# Shaping a nanobody against an actinomycete SH3 domain protein

The target is an SH3 domain-containing protein from Actinomycetes, possibly just one domain of it.

Target sequence: MAGSRVSRKVLRTVGMSLAAVGLAAGANLVTATAGSAAAAISCSGWGHSNKDAGEGYSKGTYALKTGPYAACGNVGGGQTYSGTHLYYHCYVINDYGNSWTYARIDGSSAAGWFSDDNLDDGGALAPC

The binder is a nanobody, numbered sequentially rather than by an antibody scheme.

Starting sequence: QVQLQESGGGLVQAGGSLRLSCAASGSTLSSYNVGWYRQAPGKEREFVAAISRSGGSDYADSVKGRFTISRDNAKNTVYLQMNSLKPEDTAVYYCAVRVPLGGTSFYWGQGTQVTVSS

Predicted starting complex, target first:
Amino acid sequence: MAGSRVSRKVLRTVGMSLAAVGLAAGANLVTATAGSAAAAISCSGWGHSNKDAGEGYSKGTYALKTGPYAACGNVGGGQTYSGTHLYYHCYVINDYGNSWTYARIDGSSAAGWFSDDNLDDGGALAPC
Amino acid sequence: QVQLQESGGGLVQAGGSLRLSCAASGSTLSSYNVGWYRQAPGKEREFVAAISRSGGSDYADSVKGRFTISRDNAKNTVYLQMNSLKPEDTAVYYCAVRVPLGGTSFYWGQGTQVTVSS
Repeated sequence: MAGSRVSRKVLRTVGMSLAAVGLAAGANLVTATAGSAAAAISCSGWGHSNKDAGEGYSKGTYALKTGPYAACGNVGGGQTYSGTHLYYHCYVINDYGNSWTYARIDGSSAAGWFSDDNLDDGGALAPC
Repeated sequence: QVQLQESGGGLVQAGGSLRLSCAASGSTLSSYNVGWYRQAPGKEREFVAAISRSGGSDYADSVKGRFTISRDNAKNTVYLQMNSLKPEDTAVYYCAVRVPLGGTSFYWGQGTQVTVSS
């Protein structure tokens, strides 16, 4: 399936020029090319819609995220605690193969992505 | 550990009906959101319908108005009533629940074949 959701160039440009003198870098460059350019994680641009009438409960203190990765920012008002009730919209599988549900906290307008590992029933059944 | 067993598939003429069952053992289905999915030869498995623990239901656009998902907690069973069947509904149908184990975590039944002849 499509890898990254955005077409970005990795930060690879080369060139290097860390001026220096000599060049340094002894066995160098080695690292410059070791990186498989991991696809950049995107915290935006993930489609979602309310397709799922499912609901569940957070298993602990976590936050709704702006994208389906732990590294994404938190949605304002989106903190949960054990037993926080959420209404599910749909799920995606992120680029690491992990499933995340887009959900809204009951009684709130806060909505965002929540790791399915942190839901008591494993998350939404309808894909986004 | 929940175990799911689908039944009720078979051969039916276009325009006909079938009722699939998803019976659970090892756990109470009323504690789960339950989904039906289907996979035709050469295609990826696709969502068909889901019923939540509280009884709400959702359907893929391709089956809305023709399929109805329902739950009988006394029998620990979820049903998919399929009416007005079309040849393109031919597939293996699976029921599934989510399990919170990391990654993509569905627990699937064995599947039941539905074949709709034109």

The site combines target strand residues such as Y91 and S99, helical D116 and D117, and loops around D52 and from L119 to P127. All structures and outcomes here are computed predictions, untested by experiment. Each mutant is built from and compared with the reference, the best design so far.

## 1. R98K

Problem: Does R98K improve predicted binding over the starting design?

Solution: Yes, and it becomes the reference. Like arginine, this CDR3 lysine forms a salt bridge with target D116, hydrogen-bonds to S99 and the A124 backbone, and rests against G122 and L125. It gives up a bond to G122's backbone but gains contact with Y91, while binder T104 engages target D116. The slimmer cation may simply fit better.

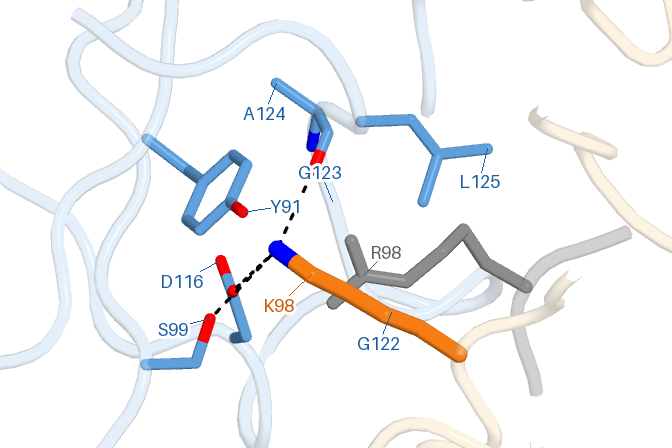
R98K near target Y91, S99 and D116, with the old side chain gray, the new orange and the target blue. Each close-up shows one of several predicted models, with close polar atoms joined by dashes; the text counts only contacts that most of the models share.

## 2. F106H

Problem: What's the predicted verdict on F106H?

Solution: Unfavorable: much weaker binding. CDR3's phenylalanine lies against target Y91 and L125. Histidine keeps only Y91, and binder T104 loses its hold on target D116. A smaller, polar ring probably suits this hydrophobic patch poorly.

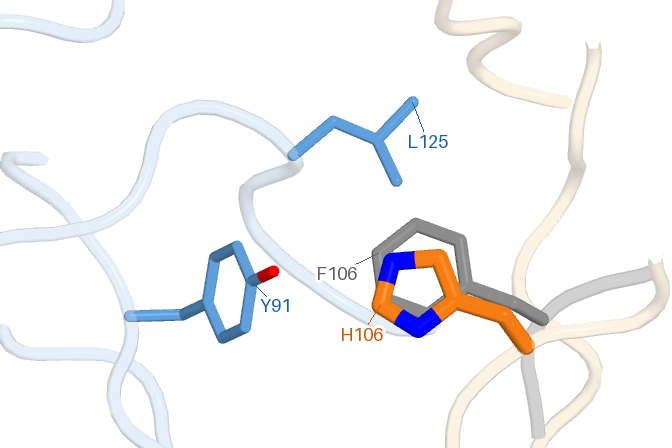
F106H with target Y91 and L125.

## 3. P100L

Problem: Does P100L make the modelled binder bind better?

Solution: No, it is predicted to bind worse. The CDR3 proline nestles against target D121 and G122, its backbone bonding to K59. Leucine touches D117 instead, and binder K98 loses target Y91. Proline's rigidity may help shape the loop.

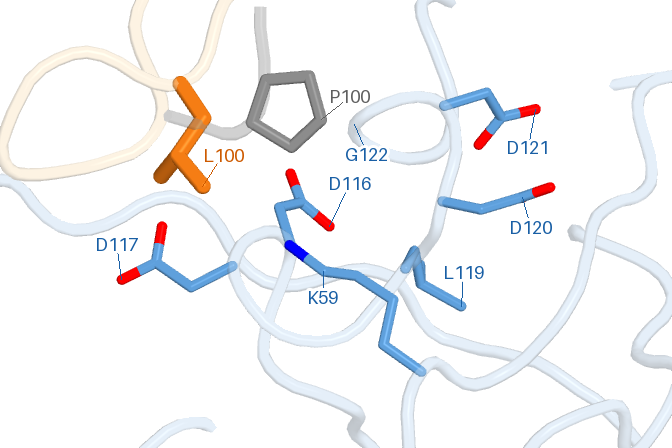
P100L with target K59, D117, D121 and G122.

## 4. F106Y

Problem: True or false: F106Y changes predicted binding very little.

Solution: False; it deteriorates sharply. Tyrosine hydrogen-bonds to target Y91 but gives up phenylalanine's packing against Y91 and L125. The new polar bond apparently cannot replace that nonpolar fit.

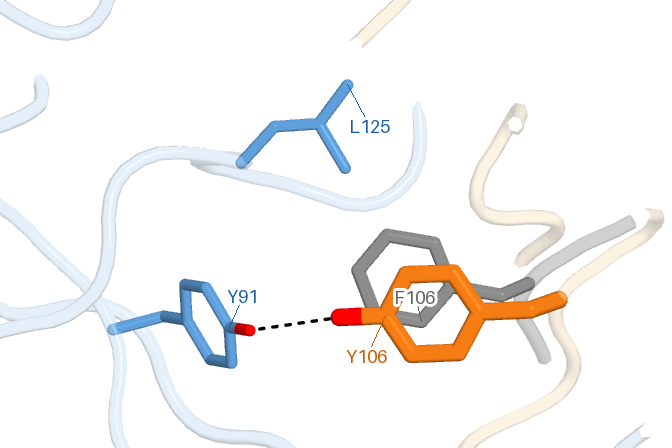
F106Y with target Y91 and L125.

## 5. A96W

Problem: Does A96W reduce predicted binding?

Solution: Yes, greatly. The alanine at the base of CDR3 only grazes target L125. Tryptophan presses against both Y91 and L125, but binder F47 and F106 lose L125, suggesting that the bulky ring crowds out its neighbours.

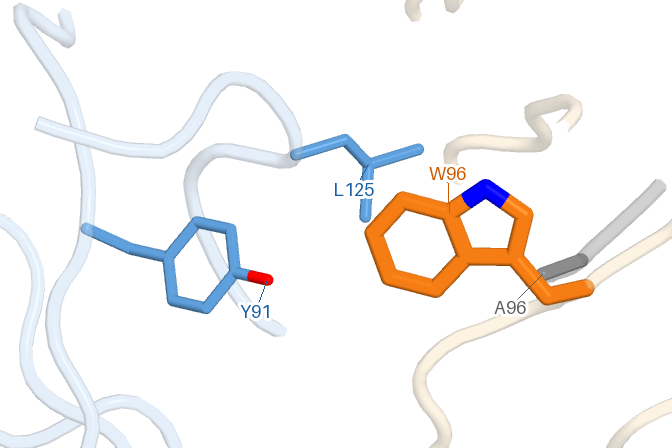
A96W with target Y91 and L125.

## 6. K98H

Problem: Is K98H expected to bind better than the reference?

Solution: No, predicted binding declines steeply and the pose shifts. Histidine still bonds to target S99, but loses the D116 salt bridge and the contacts with Y91, A124 and L125. Shorter and mostly neutral, it likely lacks the necessary reach and charge.

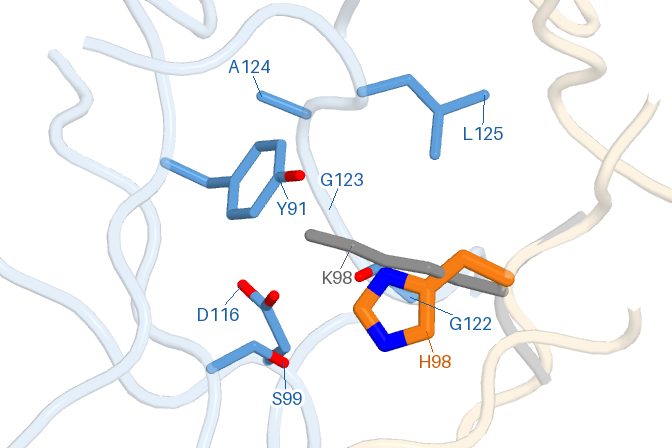
K98H with target Y91, S99, D116 and L125.

## 7. N33Y and K98N

Problem: What's the predicted verdict on N33Y with K98N?

Solution: Unfavorable: far weaker binding, with no reliable placement on the target. In the reference, CDR1's N33 bonds to target D121 and the G123 backbone and touches L125, while binder K98 pairs with target D116. Added bulk, lost charge or both could be responsible.

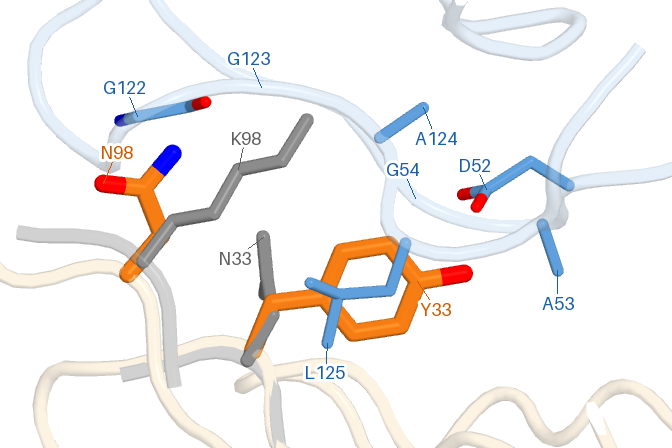
N33Y and K98N laid onto the earlier design's pose, near target G122 to L125.

## 8. T104S

Problem: Does T104S strengthen modelled binding?

Solution: No, it stays about the same, so threonine remains. Serine preserves this CDR3 residue's hydrogen bonds to target D116 and D117, losing only contact with G122. The hydroxyl seems to matter more than the methyl.

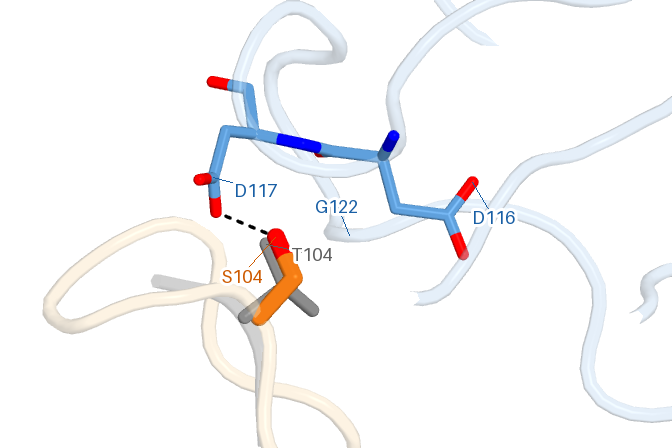
T104S with target D116, D117 and G122.

## 9. F106I

Problem: True or false: F106I has little effect on predicted binding.

Solution: False; it deteriorates. Isoleucine keeps target Y91 but misses L125, which binder A50 also loses. Hydrophobicity alone seems insufficient, since histidine, tyrosine and isoleucine all fail to span both residues as phenylalanine does.

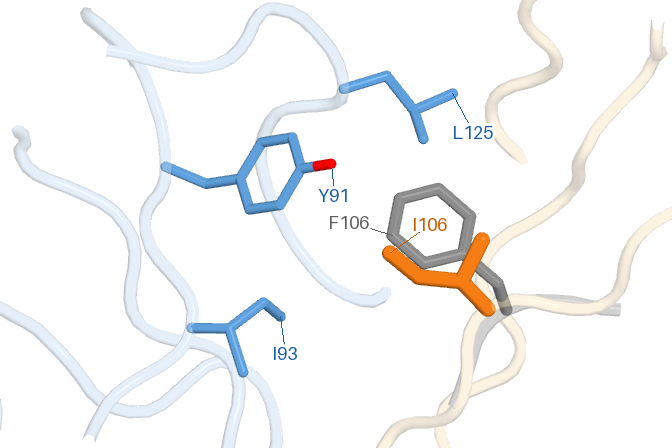
F106I with target Y91, I93 and L125.

## 10. G35I

Problem: Does G35I reduce expected binding?

Solution: Yes, severely, and no dependable pose emerges. This CDR1 glycine only brushes target L125. Having no side chain, it may leave room that a branched isoleucine would fill.

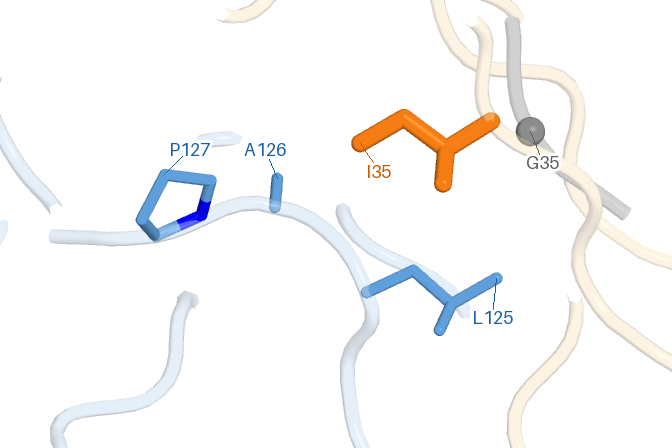
G35I with target L125, A126 and P127.

## 11. G103L

Problem: Does G103L improve predicted binding over the reference?

Solution: No, it is on a par, and glycine stays. The CDR3 backbone bond to target D117 disappears, and leucine merely skims N98 and D117. The position appears to tolerate bulk.

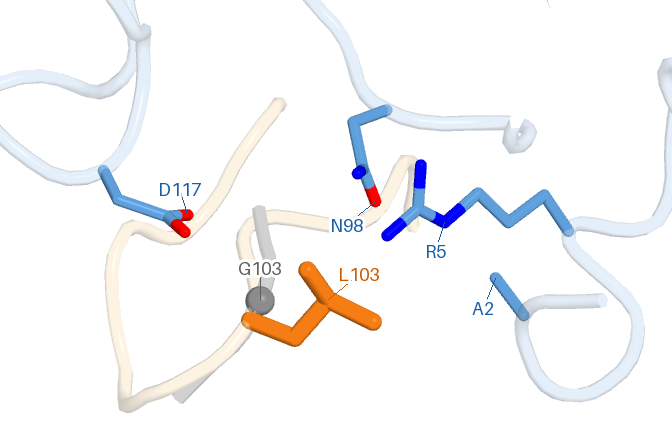
G103L with target N98 and D117.

## 12. R53Y and T104N

Problem: What's the predicted verdict on R53Y with T104N?

Solution: Unfavorable: much weaker binding, in a shifted pose. CDR2's arginine forms salt bridges with target D120 and D121, whereas tyrosine finds no lasting partner. Asparagine loses threonine's bonds to target D116 and D117 and hardly reaches G97. Both acidic patches lose partners, so this mutant cannot apportion the blame.

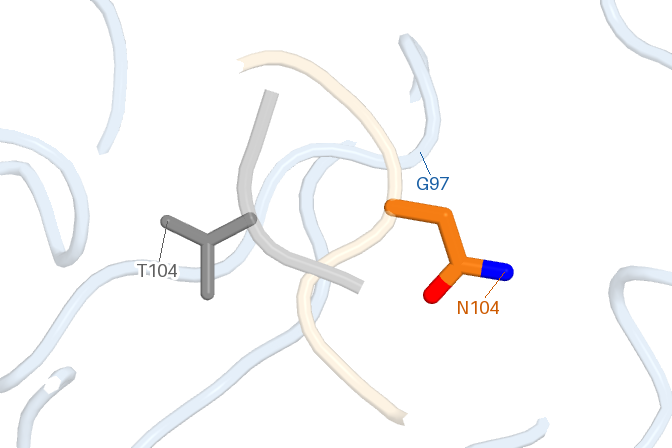
T104N near target G97, with the old binder laid onto the new pose.

## 13. G35D

Problem: Does G35D help the modelled binder bind?

Solution: No, it is predicted to bind far worse, with no trustworthy pose. Aspartate would add a charge near target L125, but uncharged isoleucine also fares badly, making lack of space the likelier shared cause.

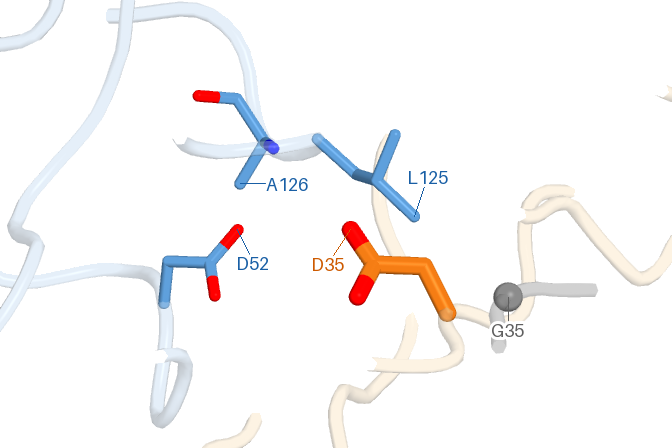
G35D with target D52, L125 and A126.

## 14. R53Y

Problem: True or false: R53Y alone changes predicted binding very little.

Solution: False; it deteriorates greatly. Tyrosine still leans on target D121, but the salt bridges to D120 and D121 vanish, and binder N33 loses its bond to target G123. The acidic pair evidently favors a positive partner. This substitution could by itself account for mutant 12's decline.

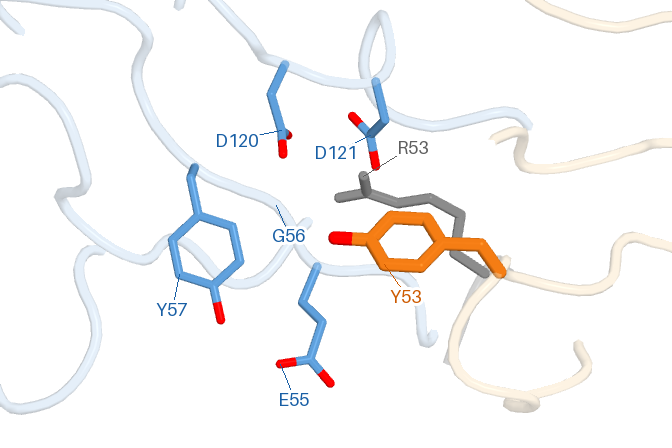
R53Y with target E55, D120 and D121.

## 15. K98P

Problem: Does K98P reduce predicted binding?

Solution: Yes, drastically, and the pose moves. Proline keeps contact with target G122 and L125 but loses Y91 and the polar links to S99, D116 and A124. As with histidine, the missing long, charged side chain is a plausible cause, and proline may also distort CDR3.

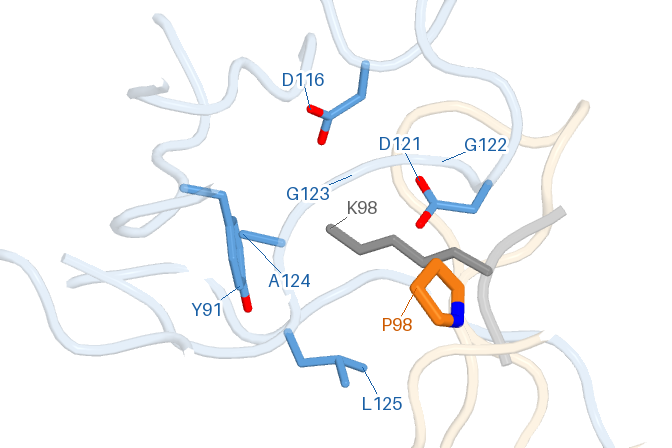
K98P with target Y91, D116, G122 and L125.

## 16. G56S and G103K

Problem: Do G56S and G103K together improve predicted binding?

Solution: Yes, and both enter the reference. In CDR2, serine settles against target A53, which glycine scarcely reaches. In CDR3, lysine trades the backbone bond to target D117 for packing and a hydrogen bond with target N98. Either could supply the gain, as neither is tested alone.

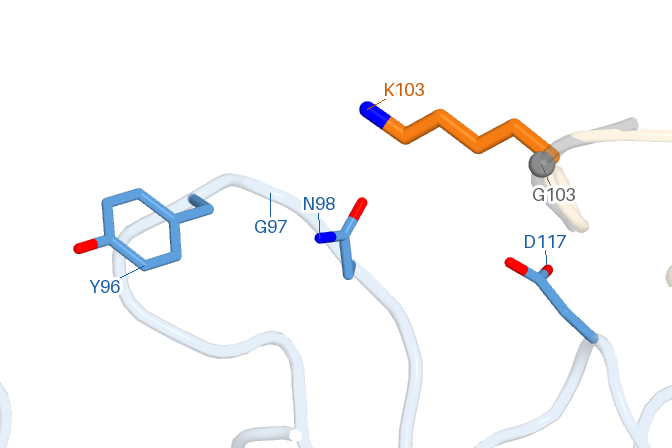
G103K with target Y96, G97, N98 and D117.

## 17. D58S

Problem: What's the predicted verdict on D58S?

Solution: Favorable: stronger binding, making this the reference. CDR2's aspartate sits close to target D52, another negative charge. Serine sheds the packing against D52 and A53 but retains the bond to A53's backbone. Relief of repulsion probably explains the gain.

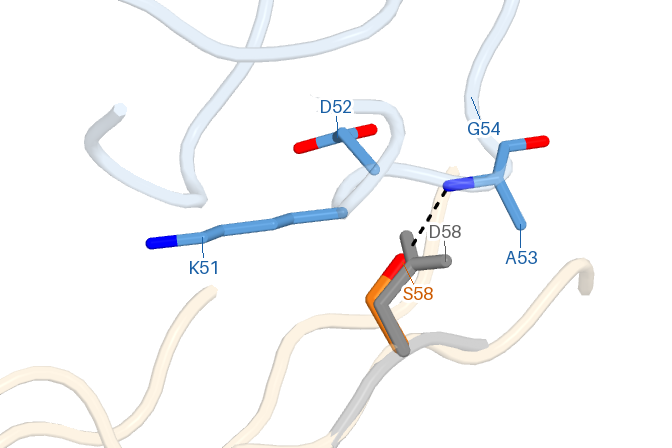
D58S near target D52 and A53, with the old binder laid onto the new pose.

## 18. S52K and S58R

Problem: Do S52K and S58R make the modelled binder bind better?

Solution: No, it is predicted to bind far worse. Binder S52 has only a glancing contact with target G54, whereas lysine bonds to the E55 backbone and pairs with D121. Arginine keeps serine's bond to target A53 and adds contacts with D52. However, binder R53 loses its D121 salt bridge and binder S56 loses target A53. The long side chains may displace useful neighbours, though their separate effects are unknown.

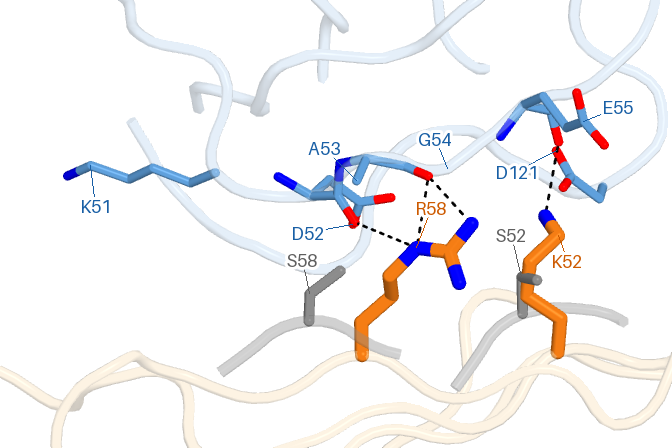
S52K and S58R with target D52, A53, E55 and D121.

## What this target wants

The best design is mutant 17, carrying G56S, D58S, R98K and G103K. It has a confidently modelled interface and is predicted to bind far better than the start.

Final sequence: QVQLQESGGGLVQAGGSLRLSCAASGSTLSSYNVGWYRQAPGKEREFVAAISRSGSSSYADSVKGRFTISRDNAKNTVYLQMNSLKPEDTAVYYCAVKVPLGKTSFYWGQGTQVTVSS

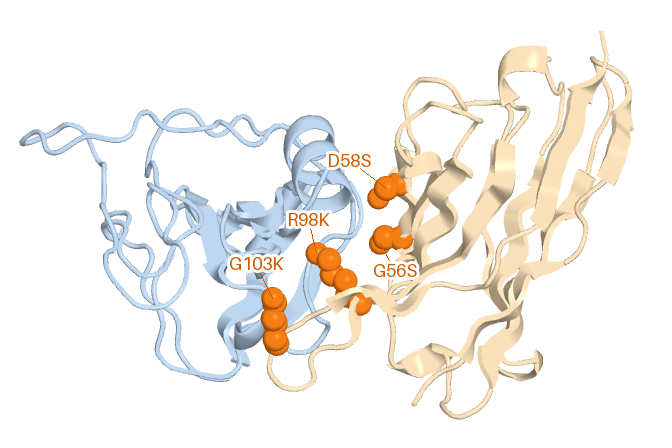
The final complex, with the target pale blue, the binder pale orange and side chains that differ from the start as orange spheres.

The predictions favor a close fit around target L125, supplied by binder N33, F47, A50, K98 and F106, with framework Y37 bonding to its backbone. Binder position 106 does best with phenylalanine, which also covers target Y91.

Around that core, the favored binder offers lysine at 98 for target D116, arginine at 53 for target D120 and D121, and a small hydroxyl side chain at 104 for target D116 and D117. Proline is preferred at 100 and neutral serine at 58. Serine at 56 and lysine at 103 are supported as a pair.

The predictions argue against enlarging binder G35 or A96, removing the charge at 53 or 98, placing an acid beside target D52, or adding long cations at 52 and 58 together. New contacts appear to be a poor bargain when they displace those already holding L125 and the target's aspartates.